Scientist: The target is an L,D-transpeptidase from Cyanobacteriota.

Target sequence: MDAPSPLKRCLMVLCFGAAGLLAAGAWQDQVSDRWRFEEPFARTRLVRLATVITQAPDTLMTANTRVVISLSRRRLILYQNDEVQGEFSVAIGQDDWETPAGEFVVRDMRTDPVWQHPITKEAIGPGPSNPLGSRWIGFLVEGQYHIGIHGTNQETLIGEAVSHGCVRMLEADINTLYSHVKVGTPIKVVP

Starting minibinder: QYLYYDFPDDKDALLFVGLQYERYKKLGLKMKPYSEKTREKVKYYYEKETGKELDPEGFKKPLPF

Co-folded model of the target and the binder:
Amino acid sequence: MDAPSPLKRCLMVLCFGAAGLLAAGAWQDQVSDRWRFEEPFARTRLVRLATVITQAPDTLMTANTRVVISLSRRRLILYQNDEVQGEFSVAIGQDDWETPAGEFVVRDMRTDPVWQHPITKEAIGPGPSNPLGSRWIGFLVEGQYHIGIHGTNQETLIGEAVSHGCVRMLEADINTLYSHVKVGTPIKVVP
Amino acid sequence: QYLYYDFPDDKDALLFVGLQYERYKKLGLKMKPYSEKTREKVKYYYEKETGKELDPEGFKKPLPF
Repeated sequence: MDAPSPLKRCLMVLCFGAAGLLAAGAWQDQVSDRWRFEEPFARTRLVRLATVITQAPDTLMTANTRVVISLSRRRLILYQNDEVQGEFSVAIGQDDWETPAGEFVVRDMRTDPVWQHPITKEAIGPGPSNPLGSRWIGFLVEGQYHIGIHGTNQETLIGEAVSHGCVRMLEADINTLYSHVKVGTPIKVVP
Repeated sequence: QYLYYDFPDDKDALLFVGLQYERYKKLGLKMKPYSEKTREKVKYYYEKETGKELDPEGFKKPLPF
């Protein structure tokens, strides 16, 4: 219903733009004359050195990632730099609880989530009786209904349309995905 | 923080739908449509677990959305 507030959009643009302009400006002043004579390798080499110095490996893992979920194929595709980084089998919502198609972003992330039974409110901690498995990646909130990508304590059901809207993954696969996404990572769900 | 959004048991999902339908109707909120087969199951588990009749007019026809 609500678009991001003008303040939140303005703040994101300012933070991204200011940091990028300052770093790029200093970098270009030092490289510009030499870069013109040494086509791609001169620029690539200096950019790589700056990247290695200023960025941690975990930052490189989340850089330019996006997720596509194909409901008809029951597959999740992780892209990085517009190339397939991984492709995983998923369980999806069953009839009457179809996983919503559309364009979303990662809204919240949890390691070792506590599951609360939606009716009794009983809390189940991490472990073999927790249906969320070891990771949660939320992308849709509608009232009390939260839909996300999560692990599972029932790995034999992966590949089936058996959930109540969430996208379930093998534990090894959700752990790989979790390390490549952040709050704001695009998620597209297609039929 | 607690997360409570995927059910290990279809019975609990069906009961939850019945509870949400009664709440949404009182608030004038829209709820997604369910198949007739699912609505019959929702009515059954809601009435069994709560002892109250689920709105029979609202569950004989598709919900307005």

All structures and binding effects here are computed predictions, not measurements.

What do the binder mutations L3I and F7I do?

Colleague: They are predicted to be neutral, so the baseline stands. Ile3, like leucine, only grazes the target. Ile7 keeps phenylalanine's contact with target Pro118 and its backbone hydrogen bond to His164, but no longer rests against that histidine.

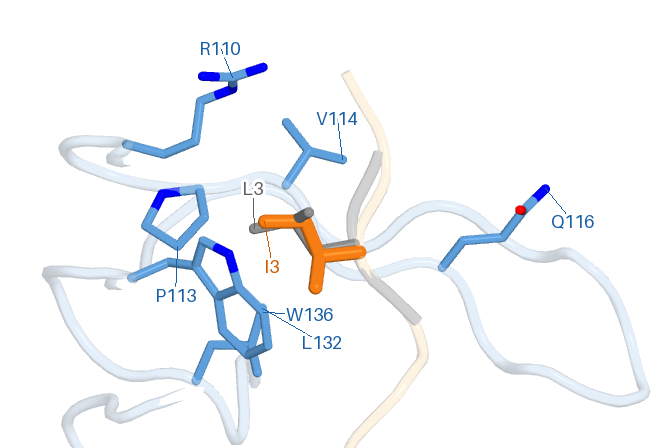
L3I near target Val114 and Gln116, with the old side chain gray, the new one orange and target residues blue. In every panel, a dashed line is a polar contact in that particular model; the text counts only contacts that most of the models share.

Scientist: What about L14P with Y24I?

Colleague: The modelled interface deteriorates, and both are dropped. Pro14 still meets target Trp97, and position 24 stays peripheral. However, the binder moves, and its Asp10 loses hydrogen bonds to target Gln94 and His164. Proline may distort the first helix, which holds Asp10.

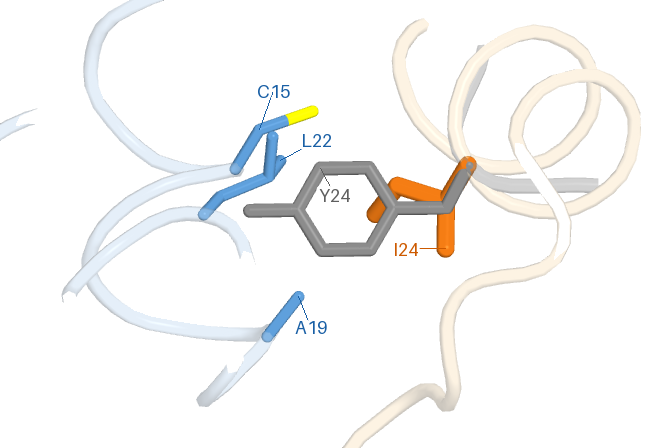
Y24I near target Ala19 and Leu22, with the old binder overlaid on the new pose.

Scientist: And Y4I, F7M and L14Y together?

Colleague: This mutant is predicted to bind more tightly and becomes the baseline. Tyr4 hardly reaches the target, whereas Ile4 lies against its Pro118. Met7 keeps its own Pro118 contact, stops leaning on His164 and adds a backbone hydrogen bond to target Arg168. Tyr14 takes over leucine's contact with Trp97. No single mutation can be credited.

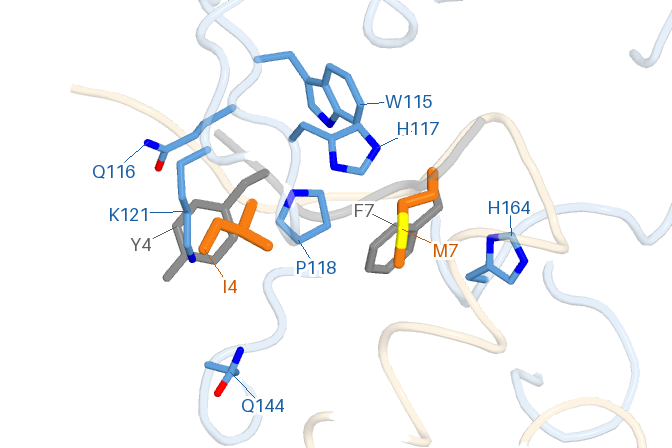
Y4I and F7M beside target Gln116, Pro118 and His164.

Scientist: How do D6I and D12T fare?

Colleague: The modelled interface improves, and both carry forward. Position 6 gives up a salt bridge to target Arg168 for nonpolar contacts with Pro131 and Leu132, keeping its backbone hydrogen bond to Trp115. Position 12 trades a hydrogen bond with target His117 for contact with Ile119. The binder resettles, and these greasy surfaces plausibly prefer uncharged partners.

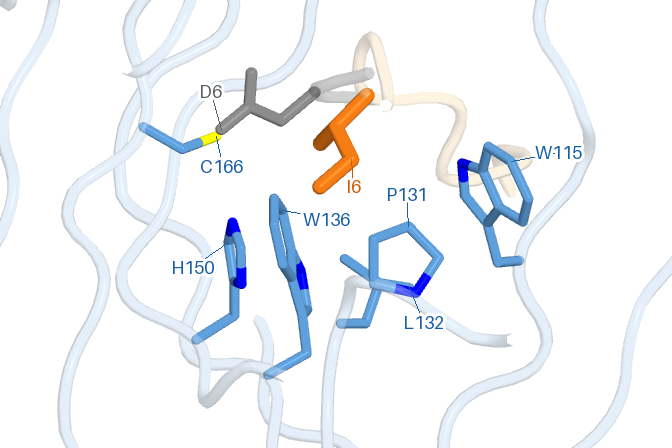
D6I among target Trp115, Pro131, Leu132 and His150, with the old binder overlaid on the new pose.

Scientist: What happens with L3Y and Y5H?

Colleague: They are predicted to be strongly deleterious and are discarded. In the baseline, both positions rest on target Gln116, and Tyr5 also covers Pro118. The mutant cannot be placed reliably, so its contacts offer no explanation.

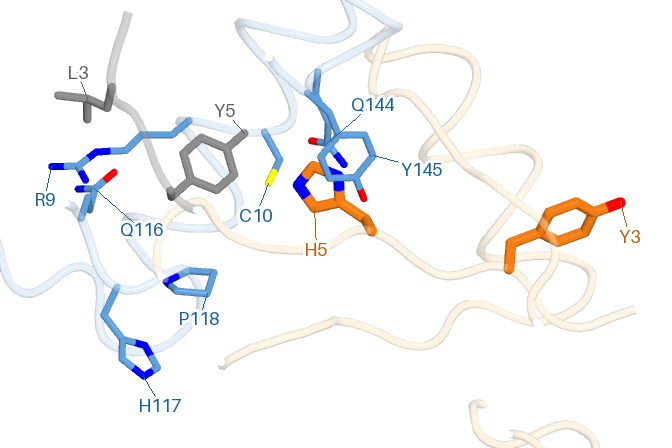
L3Y and Y5H laid onto the baseline pose near target Gln116 and Pro118.

Scientist: Suppose we take I4Y with Y34L.

Colleague: Predicted binding is far weaker, with no trustworthy placement, so the baseline stays. Its Ile4 now nestles among target Arg110, Leu132 and Trp136, while Tyr34 covers Asp96 and Trp97. Tyrosine might crowd the first site, or leucine might cover the second poorly.

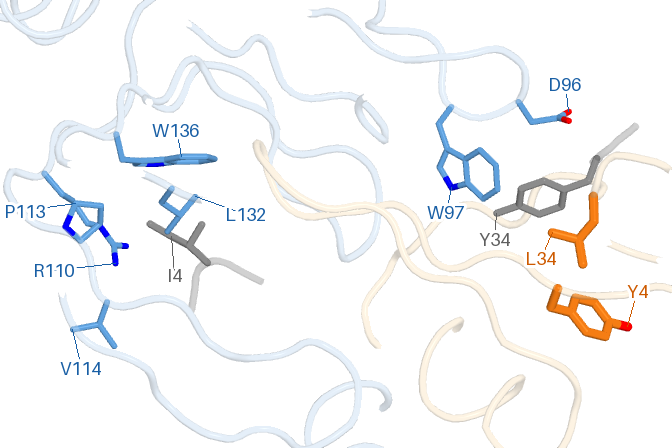
I4Y and Y34L laid onto the baseline pose near target Leu132, Trp136 and Trp97.

Scientist: What is the effect of Q1D and L15G?

Colleague: They are expected to reduce affinity and are not kept. Position 1 just brushes target Arg110 either way. Gly15 loses leucine's contact with target Ile119, and binder Phe16 slips off Tyr145. Glycine removes nonpolar surface and may also loosen the helix.

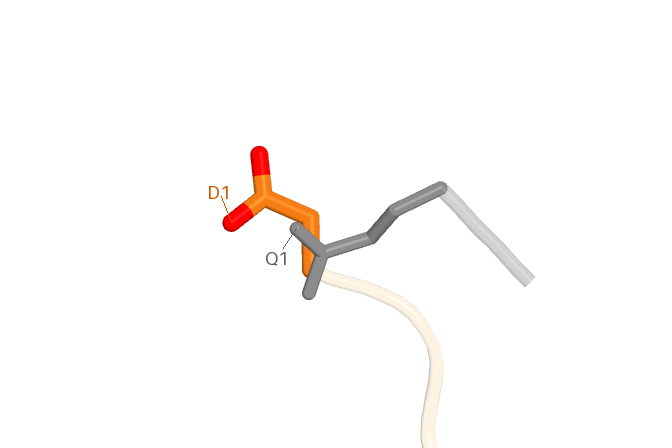
Q1D, with the old binder overlaid on the new pose and no target residue close enough to draw.

Scientist: And F16D plus R23F?

Colleague: The modelled interface deteriorates sharply, leaving the baseline in place. Binder Arg23 has no lasting target contact, but Phe16 spans target Pro118, Ile119 and Tyr145. A charge on that nonpolar patch is a likely cost, though the mutant's position is too uncertain to tell.

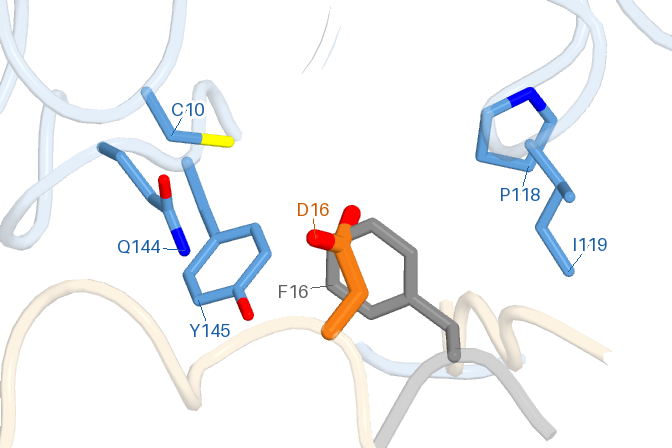
F16D laid onto the baseline pose near target Pro118, Ile119 and Tyr145.

Scientist: How about I4L with Q20D?

Colleague: This pair is predicted to bind much more weakly and is set aside. No dependable arrangement emerges. Leucine branches differently from isoleucine and may fit poorly by target Leu132 and Trp136. Yet Q20D adds a charge where glutamine skims target Tyr145, so the cause is unresolved.

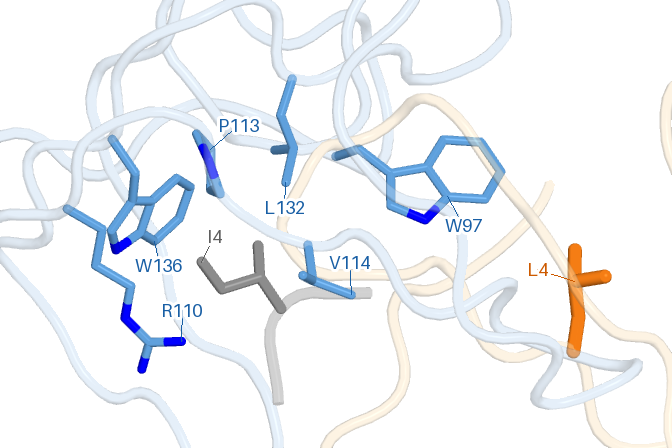
I4L laid onto the baseline pose near target Arg110, Leu132 and Trp136.

Scientist: What do L3Y, F16A and L27F give?

Colleague: A large drop in expected affinity, again without a credible placement, so none is retained. Binder Leu27 has no stable target contact to lose. Alanine would strip away the ring covering target Pro118 and Ile119, but L3Y, beside Gln116, also appears in an earlier collapse. Either could be responsible.

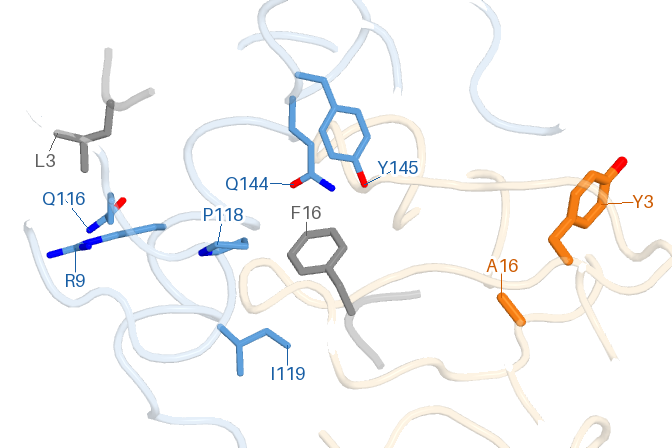
F16A and L3Y laid onto the baseline pose near target Gln116, Pro118 and Ile119.

Scientist: What about D10E and Y34M?

Colleague: The baseline holds, because the modelled interface deteriorates badly. The longer Glu10 loses aspartate's hydrogen bonds to target Gln94 and His164, suggesting that charge alone is insufficient. As the binder shifts, Met34 leaves target Asp96 and Trp97 for Trp35, and binder Thr38 also loses Trp97.

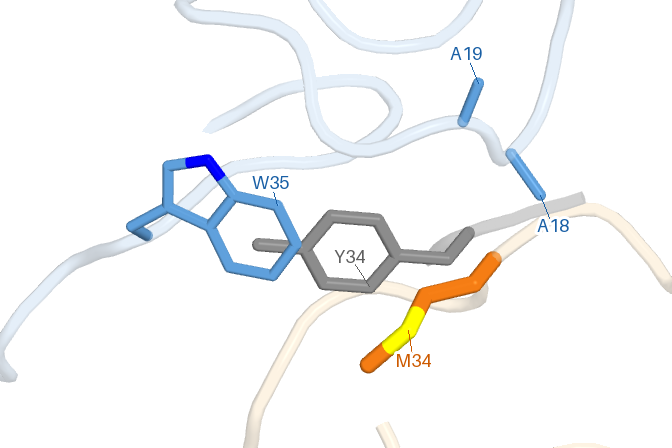
Y34M near target Trp35, with the old binder overlaid on the new pose.

Scientist: And I6M with D10F?

Colleague: They are predicted to be deleterious and are dropped. Met6 extends isoleucine's contacts to target Cys166. Phe10 lies against target Gln94, Trp97, Val162 and His164, with a backbone hydrogen bond to the last, but lacks aspartate's polar side chain. Broader contact apparently does not compensate.

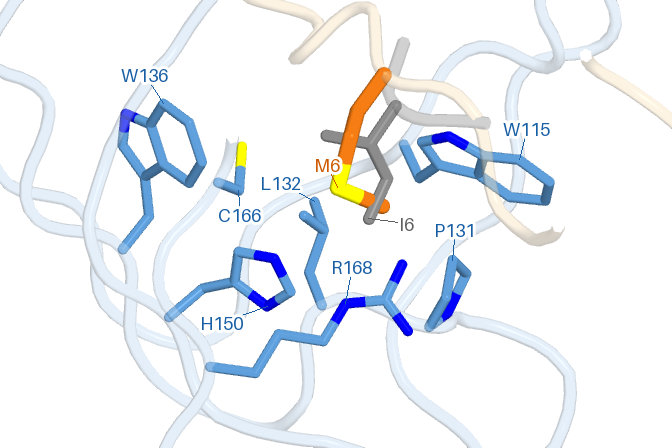
I6M among target Trp115, Leu132, His150 and Cys166.

Scientist: Where do Y5D and Y24M take us?

Colleague: They are expected to enhance affinity, giving a new baseline. Asp5 sits against target Gln116 and Pro118, as tyrosine does, and neither residue at 24 makes a persistent target contact. The binder adjusts, with its Ala13 leaving target Trp97 and its Phe16 leaving Tyr145. These contacts don't explain the gain.

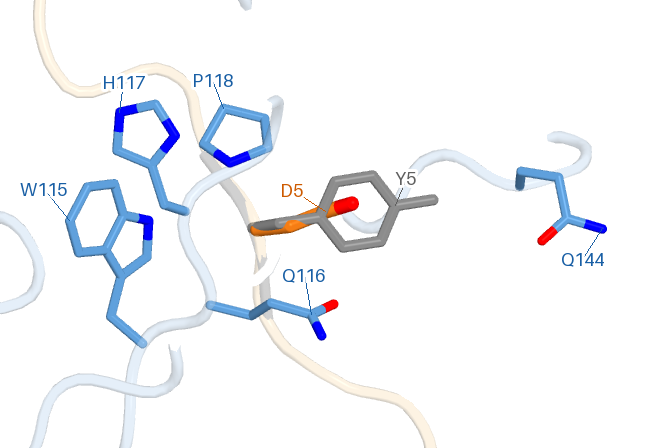
Y5D beside target Gln116 and Pro118.

Scientist: What comes of I4Y with D10L?

Colleague: Binding is predicted to be far weaker, so neither stays. Tyr4 hydrogen-bonds to target Asp108 but loses isoleucine's contacts with Arg110 and Leu132 and its backbone pairing with Gln116. Binder Tyr2 loses its bonds to Asp108 and Trp136, perhaps displaced by the new ring. Leu10 touches target Gln94, Trp97 and Val162 but forfeits aspartate's hydrogen bonds.

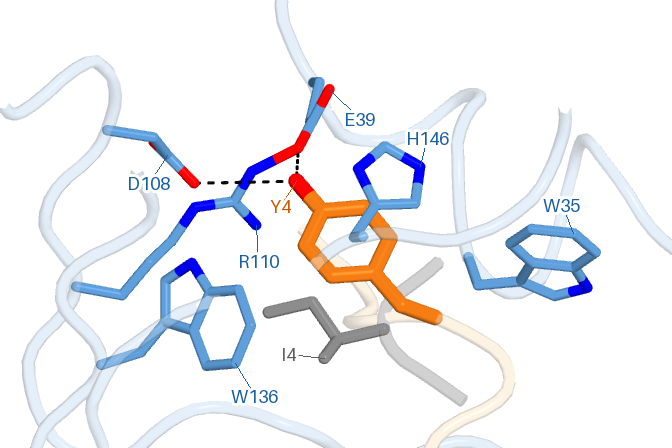
I4Y near target Asp108, Arg110 and Trp136, with the old binder overlaid on the new pose.

Scientist: How do I4A and M7L compare?

Colleague: The modelled interface deteriorates, and the baseline is unchanged. Leu7 preserves methionine's contacts with target Pro118 and His164. Ala4, however, leaves the Leu132 and Trp136 site, and binder Tyr2 moves from target Asp108 toward Val114. Alanine may be too small to anchor this segment.

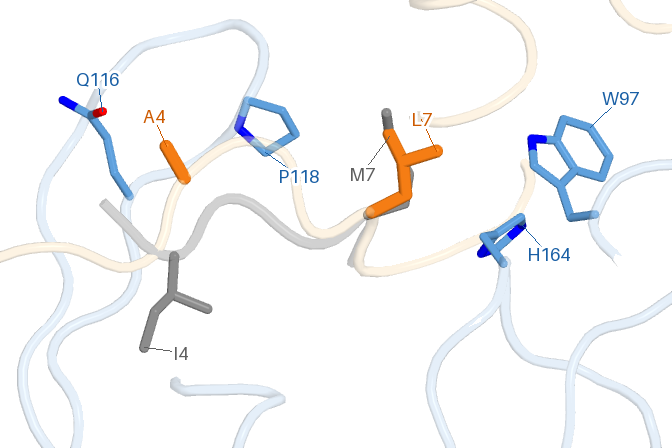
I4A and M7L near target Gln116, Pro118 and His164, with the old binder overlaid on the new pose.

Scientist: And K32R with P33L?

Colleague: The pair is predicted to be neutral and is not adopted. Arginine, like lysine, donates a hydrogen bond to the backbone of target Asp96. Binder Pro33 scarcely meets that residue, so little is lost when Leu33 makes no regular contact.

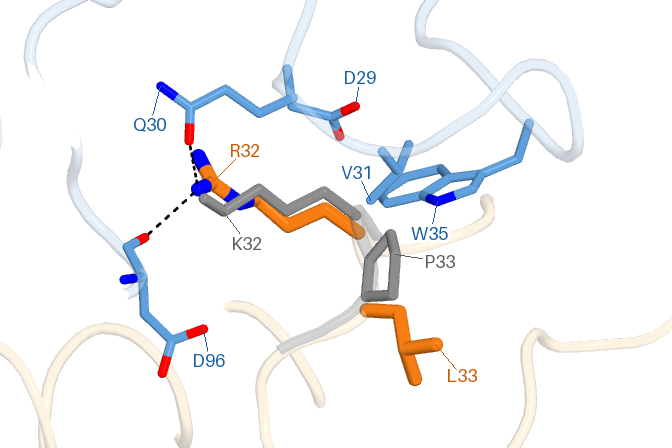
K32R and P33L near target Trp35 and Asp96, with the old binder overlaid on the new pose.

Scientist: What do T12V and S35A do?

Colleague: They are expected to reduce affinity greatly and are discarded. Val12, lacking threonine's hydroxyl, moves from target Ile119 to His117 and Pro118. Ala35 loses serine's side-chain hydrogen bond to target Asp96 but keeps the backbone one. Binder Tyr2 and Ile4 also pull away from target Arg110.

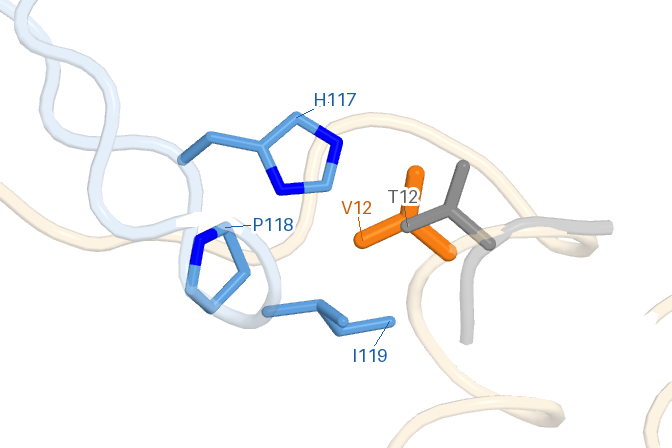
T12V beside target His117, Pro118 and Ile119.

Scientist: And F16Y with S35A?

Colleague: Predicted binding is essentially unchanged, so the baseline remains. Tyr16 keeps phenylalanine's contact with target Ile119, binder Ala13 regains Trp97, and Ala35 again loses the side-chain bond to Asp96. That makes T12V the likelier cause of the previous drop, unless Tyr16 compensates here.

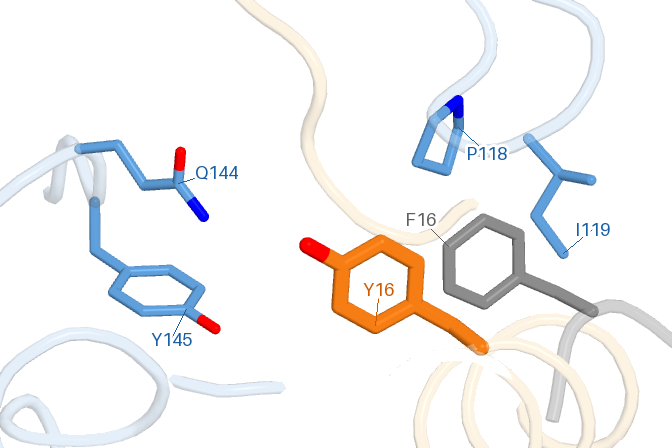
F16Y near target Pro118, Ile119 and Tyr145.

Scientist: Which design is best overall?

Colleague: The one carrying Y4I, Y5D, D6I, F7M, D12T, L14Y and Y24M. It is predicted to bind far more tightly than the start, with a confidently modelled interface.

Final sequence: QYLIDIMPDDKTAYLFVGLQYERMKKLGLKMKPYSEKTREKVKYYYEKETGKELDPEGFKKPLPF

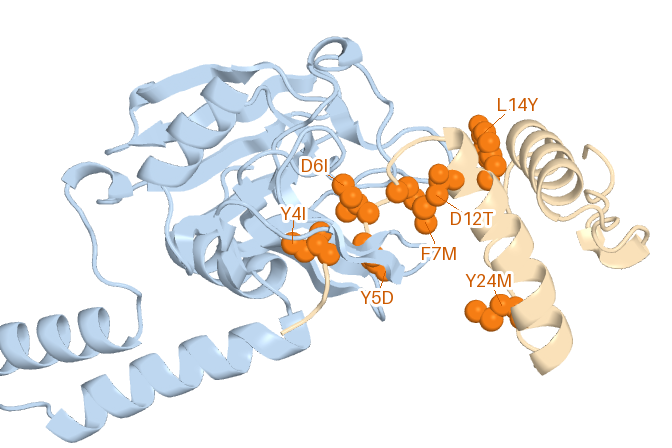
The final complex, with the target pale blue, the binder pale orange and side chains that differ from the start as orange spheres.

Scientist: So what does this target want from a binder?

Colleague: The predictions favor an N-terminal segment hydrogen-bonded along the backbone of target Trp115 and Gln116. Binder Ile4 and Ile6 supply branched nonpolar side chains around target Leu132, Tyr2 bonds to Asp108 and Trp136, and Met7 covers Pro118 and His164.

In the first helix, they favor a short acid, Asp10, bridging target Gln94 and His164. Binder Thr12, Leu15, Leu19 and an aromatic at 16 surround target Ile119. Binder Tyr14 and Tyr34 cover target Trp97, while lysine or arginine at 32, Ser35 and Thr38 hydrogen-bond to Asp96.

They argue against replacing the binder's Ile4, Asp10 or Tyr34, and against tyrosine at 3, valine at 12, proline or glycine within the first helix, and a small or charged residue at 16. Since every mutant combines mutations, these single-position preferences remain inferences.